# Swapping antibody side chains against UPF0235 protein LCM4573_19250

An aspartate in a target loop sat at the heart of this site, met by a serine, a histidine and an arginine from an antibody Fv. The target was the UPF0235 protein LCM4573_19250 from Pseudomonadota. All structures and binding effects were computed, not measured.

Target: MSRPYSRQSDHVRLSIRLTPNARRDGFDEIEIGADGEAYLKARVTEVPEGGKANKALIVLLAGKLKRPKSSISILSGETARKKILRIDGDPEEIMERLEAALRG

Starting Fv: VH: QVQLQQSDAELVKPGASVKISCKASGYNFANYSLHWVKQKPEQGLEWIGYIAAYDGLTKYNEKFKGKATLTADKSSSTAYMQLNSLTSEDSAVYFCKMRPLHYWGQGTTLTVSS VL: DIVMTQSQKFMSTSLGNRVSVTCKASQNIEYAVAWFQQKPGQSPKTLIYSASNRASGVPDRFTGSGSGTDFTLTINNVQSEDLAEYFCQQNYRGPLTFGGGTKLEIK

Backbone model:
Amino acid sequence: MSRPYSRQSDHVRLSIRLTPNARRDGFDEIEIGADGEAYLKARVTEVPEGGKANKALIVLLAGKLKRPKSSISILSGETARKKILRIDGDPEEIMERLEAALRG
Amino acid sequence: QVQLQQSDAELVKPGASVKISCKASGYNFANYSLHWVKQKPEQGLEWIGYIAAYDGLTKYNEKFKGKATLTADKSSSTAYMQLNSLTSEDSAVYFCKMRPLHYWGQGTTLTVSS
Amino acid sequence: DIVMTQSQKFMSTSLGNRVSVTCKASQNIEYAVAWFQQKPGQSPKTLIYSASNRASGVPDRFTGSGSGTDFTLTINNVQSEDLAEYFCQQNYRGPLTFGGGTKLEIK
């Protein structure tokens, strides 16, 4: 029931737990962390060094949401596994796309 | 500096179709959706639907399915609304509106008259 | 569908007064409400989005408040240019419905 995303006035925030060096790119289940917050688990094949995993995460998310990469940025956690992403645009559209991507 | 410039007023006969344009400037057109709103004289505002400019995803108010068709052309930063099978009930001012920043076009008056 | 109700169709006030325009949602919409001002023959102008955020260029005498189902647009120190119709719109779930409007007049 807890969702890893929240509506903002001009964007949506998405909480991600990223695993780099995975065998394949993809999303996994929603996890409730020790802090009680919901995170969408994501895997990328890229290494964490030089921001490569972060770039791969943005590409993965853009593909799943069918949205431009330029609308997606990292708000916090650039060097951590737990990240908050910003998805610029129409919040109603973005939330609809997130719900569709989570259903699979 | 965001501007939404709509096409000129239209006078059309019942049964015809019309295509209203909304040209956007001053922002990254592909990142946002354009919403369409109907306002009849002395009446309220009705939401018609939106189009996401990036891939053309549309969502319609059920009342306007089959009446309105939304399209967008990224290369010209222009959204379009086609209204089909026009009747006098379609006579209204139609607005495009950019989300999330809520910029409005100037409106396009449609008059359906025999 | 989410119904947005503006119970006051007309409101009268005097210059310099404070007025509050209300909007009630038929279900919890969190803070997903916008307020618009429309003068005759003009397109709507956005005043408030996300319940309380003023749009660029809107004077600070316009304030928005509320969450959930009850929302208020407050105009402090009413000026002559504030004579208009005011609409709310929910942006929580499609269809994105509008309130019926409230016309503000000055005595």

Numbering runs sequentially along each chain. Antibody residues carry VH or VL, and all others belong to the target.

## VL A32K

The predicted verdict on VL A32K was neutral, so the starting design remained the current lead. In CDR-L1, VL Ala32 had rested against Arg7. The lysine found no lasting partner, and VL Tyr92 lost its backbone hydrogen bond to Arg7, apparently at little cost.

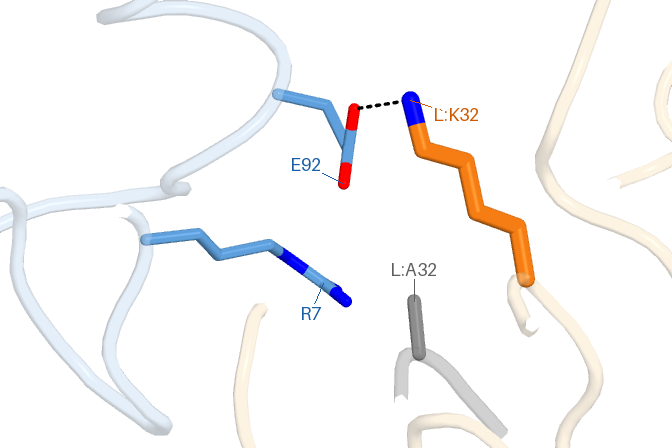
VL A32K near Arg7 and Glu92, with the old side chain gray, the new one orange and target residues blue. Dashes in these pictures mark polar contacts in a single prediction; the text follows the consensus of the predictions, so the two can differ.

## VH H35Y

The VH H35Y mutant was predicted to bind less avidly than the current lead. VH His35, in CDR-H1, had hydrogen-bonded to Asp90. The mutant could not be placed reliably, but the longer tyrosine may have been unable to reproduce that bond.

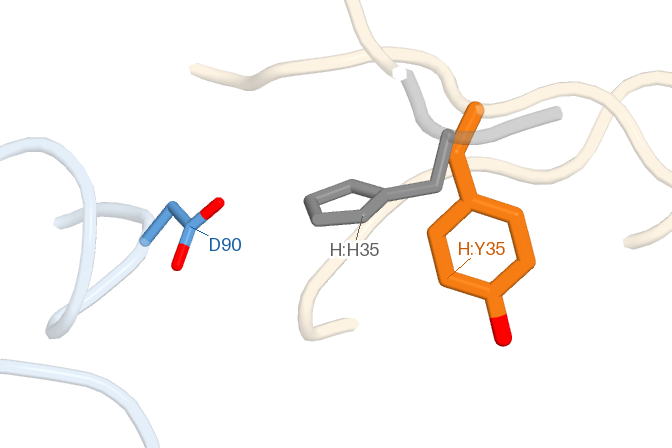
VH H35Y beside Asp90.

## VH A30L and VL Y92W

VH A30L with VL Y92W gave what was modelled as a better binder, which became the current lead. VH residue 30 only grazed Pro68, before and after. In CDR-L3, VL Trp92 kept the backbone hydrogen bond to Arg7 and also lay against that residue. A broad indole suits arginine's flat, charged end, although neither swap was tested alone.

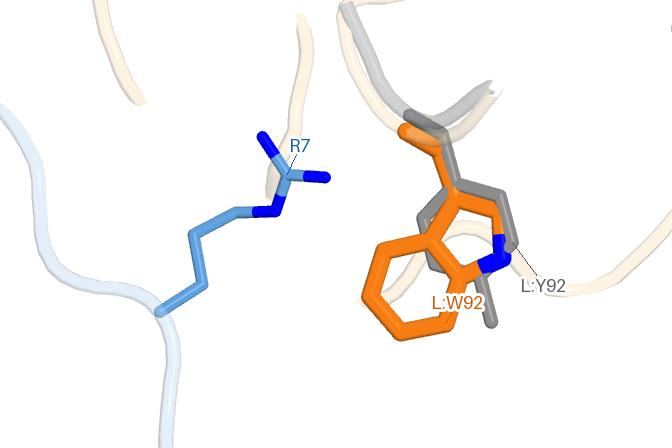
VL Y92W beside Arg7.

## VH L57D

Introducing VH L57D sharply lowered predicted affinity and left the binding geometry uncertain. VH Leu57, in CDR-H2, had leaned on Arg97 in a target helix. Aspartate might seem a natural partner for arginine, but VH Asp55 already filled that role, and nonpolar contact was probably more useful here.

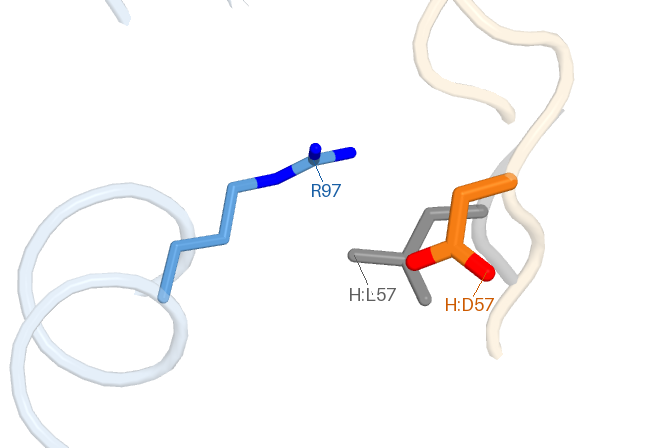
VH L57D beside Arg97.

## VH Y32E

Checked in silico, VH Y32E looked like a major downgrade, with no dependable model of the complex. VH Tyr32, in CDR-H1, had covered Gly89. Glutamate removed the ring and presumably brought an unwelcome negative charge near Asp88 and Asp90.

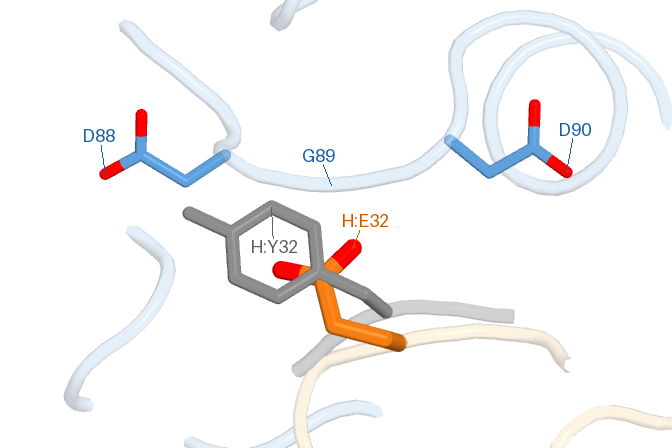
VH Y32E near Asp88, Gly89 and Asp90.

## VH S33H

VH S33H was predicted to be strongly destabilizing for binding. VH Ser33 had nestled against Asp90 and hydrogen-bonded to it. No trustworthy placement emerged for the mutant, perhaps because an imidazole was too large for the space.

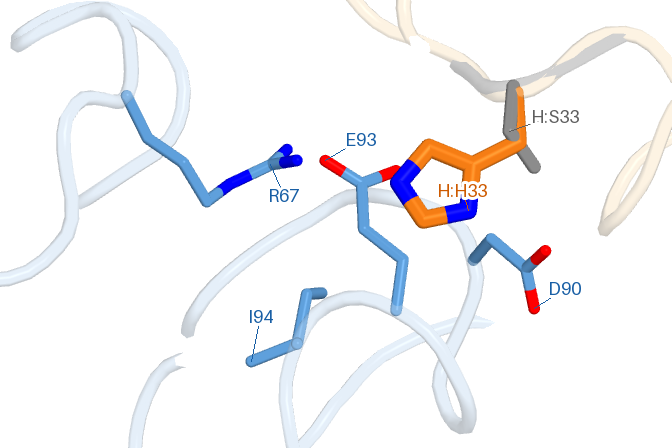
VH S33H laid onto the earlier design's pose, near Arg67, Asp90, Glu93 and Ile94.

## VH P100A

The VH P100A mutant was predicted to bind more avidly and took over as the current lead. In CDR-H3, alanine touched Asp10 as proline had. Elsewhere, VH Ser33 left Asp90 to hydrogen-bond with Glu93, and VH Tyr50 lost a hydrogen bond to Glu96. These shifts did not clearly explain the gain, though removing proline's constraint may have let the loop settle.

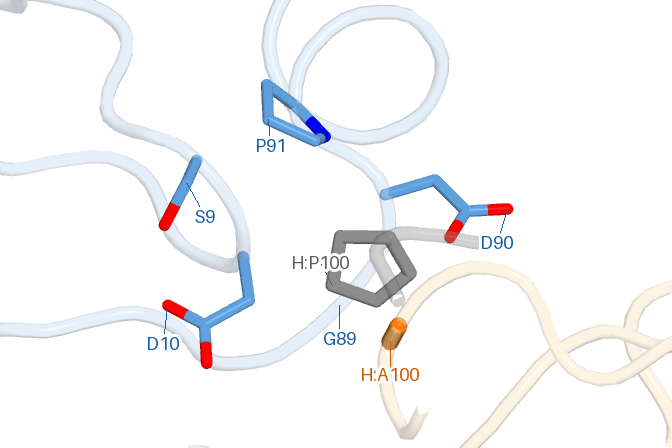
VH P100A near Ser9, Asp10, Gly89 and Asp90.

## VH Y54W and VH D55E

Together, VH Y54W and VH D55E were expected to make a far poorer binder, one that could not be positioned with confidence. In CDR-H2, VH Tyr54 had lain along Lys66, Arg67 and Pro68, while VH Asp55 formed a salt bridge with Arg97. Both swaps kept the general chemistry but added size, so either could have spoiled a close fit.

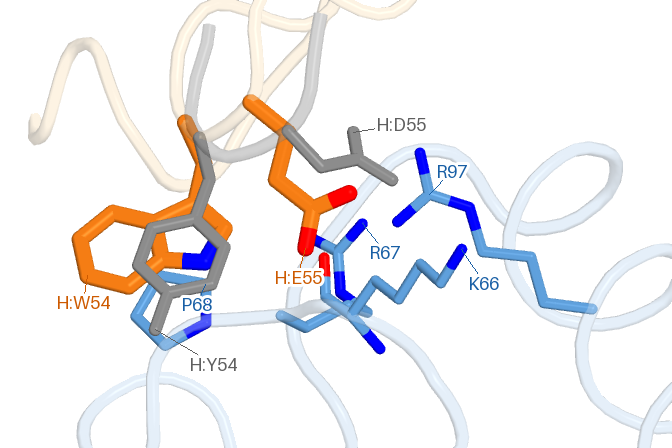
VH Y54W and VH D55E near Lys66, Arg67, Pro68 and Arg97.

## VH Y32E, revisited

Introducing VH Y32E into the newer lead again cut predicted affinity steeply. The tyrosine had brushed Asp88, whereas the glutamate only skimmed Glu93. VH Asn31 lost its hydrogen bond to Ser70, VH Arg99 lost its salt bridge to Glu92, and VH Asp55 came close to the like-charged Glu93. New contacts from VH Ser33 to Asp90 and VH Ala100 to Gly89 evidently did not compensate.

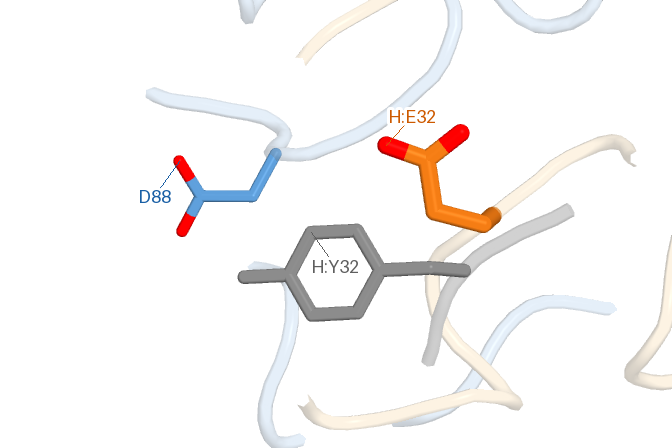
VH Y32E near Asp88.

## VH H35R and VH Y54N

In silico, VH H35R with VH Y54N looked like a severe downgrade and yielded no reliable structure. The swaps replaced the histidine bonded to Asp90 and the ring lining Lys66 to Pro68. Arginine offered a complementary charge but, like tyrosine earlier, may have been too long. The blame could not be divided between the two changes.

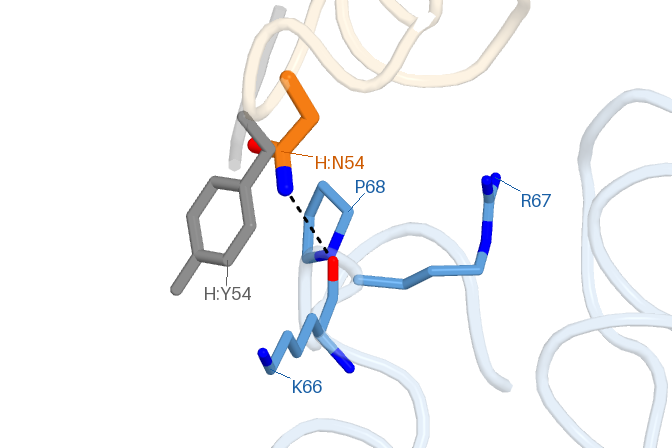
VH Y54N near Lys66, Arg67 and Pro68.

## VH N28S and VH D55T

The computed verdict on VH N28S plus VH D55T was strongly destabilizing, with the arrangement of the complex unresolved. VH Asn28 had made only glancing contact with Ser70, whereas VH Asp55 had paired with Arg97. Threonine cannot form that salt bridge, making it the likelier, though unproven, cause.

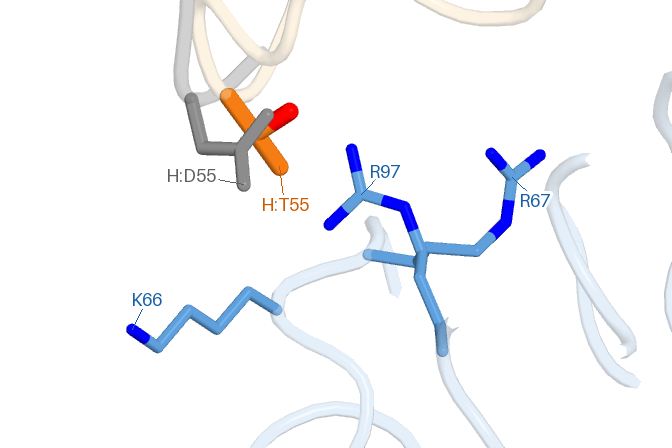
VH D55T laid onto the earlier design's pose, near Lys66, Arg67 and Arg97.

## VH Y54Q

The VH Y54Q mutant was expected to bind far less avidly, and it too lacked a convincing placement. Here the position changed alone. A flexible amide probably could not replace the flat surface that tyrosine offered Lys66, Arg67 and Pro68.

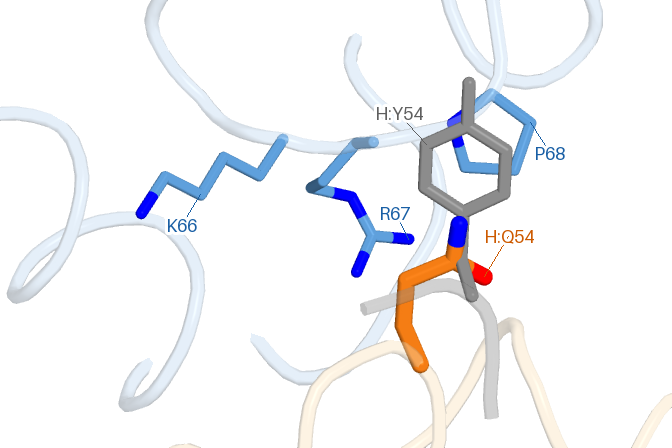
VH Y54Q near Lys66, Arg67 and Pro68.

## VH L101K

VH L101K was predicted to give a much better binder and became the current lead. In CDR-H3, VH Leu101 had made no persistent contact with the target. Lysine formed a salt bridge with Asp10, so the gain plausibly came from adding a charge pair without sacrificing an existing contact.

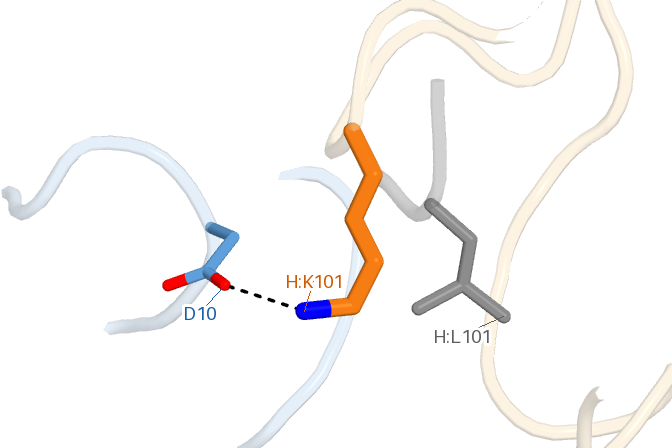
VH L101K beside Asp10.

## VH A100Y

Introducing VH A100Y greatly reduced predicted affinity. Alanine had simply touched Asp10, while tyrosine also reached Asp90 and Pro91 and hydrogen-bonded to Arg7. The added contacts did not explain the loss. Since alanine had also beaten proline, this position seemed to favor a small side chain.

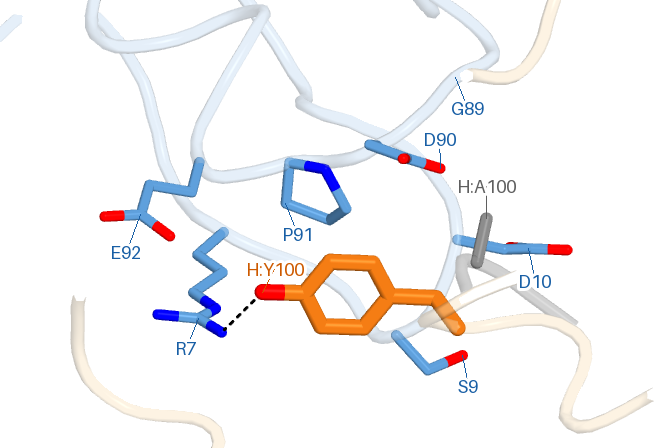
VH A100Y near Arg7, Asp10, Asp90 and Pro91.

## VH Y50F and VH A52M

Checked in silico, VH Y50F with VH A52M looked like a large downgrade. In CDR-H2, VH Phe50 still met Glu93, and VH Met52 extended alanine's faint contacts with Glu93 and Arg97 to Arg67 and Pro68. VH Ala100 gained contact with Asp90, and VH Arg99 moved away from the like-charged Arg7. However, VH Asp55 lost touch with Lys66, and VL Trp92 lost its backbone hydrogen bond to Arg7. Either the missing hydroxyl or the added bulk may have shifted the interface.

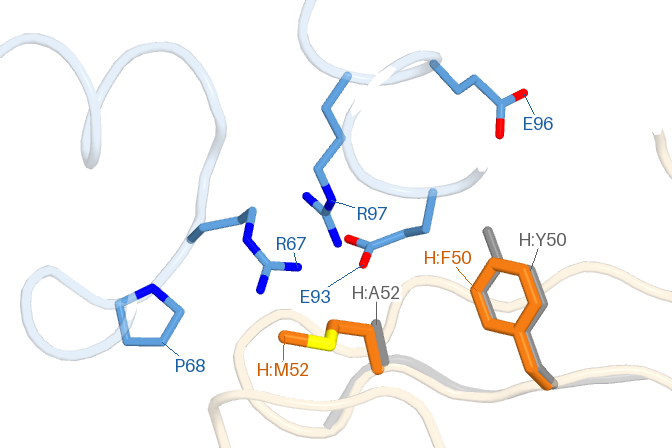
VH Y50F and VH A52M near Arg67, Pro68, Glu93 and Arg97.

## The final design and what the target wants

The best design carried VH A30L, VH P100A, VH L101K and VL Y92W, and was predicted to bind far better than the start.

Final Fv: VH: QVQLQQSDAELVKPGASVKISCKASGYNFLNYSLHWVKQKPEQGLEWIGYIAAYDGLTKYNEKFKGKATLTADKSSSTAYMQLNSLTSEDSAVYFCKMRAKHYWGQGTTLTVSS VL: DIVMTQSQKFMSTSLGNRVSVTCKASQNIEYAVAWFQQKPGQSPKTLIYSASNRASGVPDRFTGSGSGTDFTLTINNVQSEDLAEYFCQQNWRGPLTFGGGTKLEIK

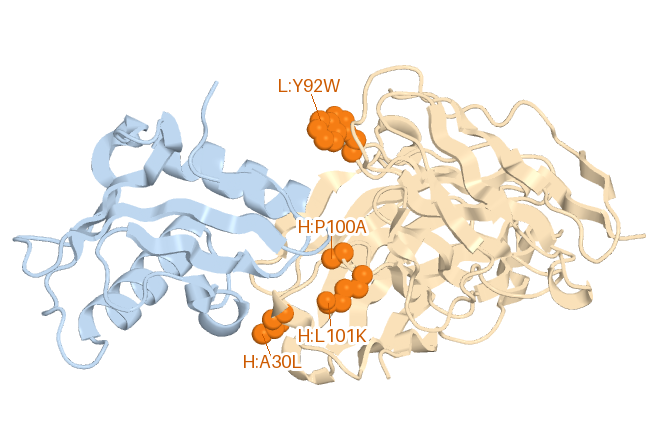
The final complex, with the target pale blue, the binder pale orange and side chains that differ from the start as orange spheres.

The predictions favored meeting the target's acids with well-placed bases and hydrogen-bond donors: VH Lys101 at Asp10, VH His35 at Asp90, VH Arg99 at Asp90 and Glu92, and VH Ser33 at Glu93. VH Lys59 also paired with Glu96, though it was never varied.

The basic patches appeared to want nonpolar surface, with VH Tyr54 along Lys66 to Pro68, VL Trp92 against Arg7, and VH Leu57 against Arg97 beside the VH Asp55 salt bridge. VH Tyr32 suited Asp88 and Gly89.

The models argued against acids at VH 32 or 57, bulkier residues at VH 33, 35 or 100, and losing the ring at VH 54. They favored keeping these close fits and adding a complementary charge where an idle side chain could reach a partner.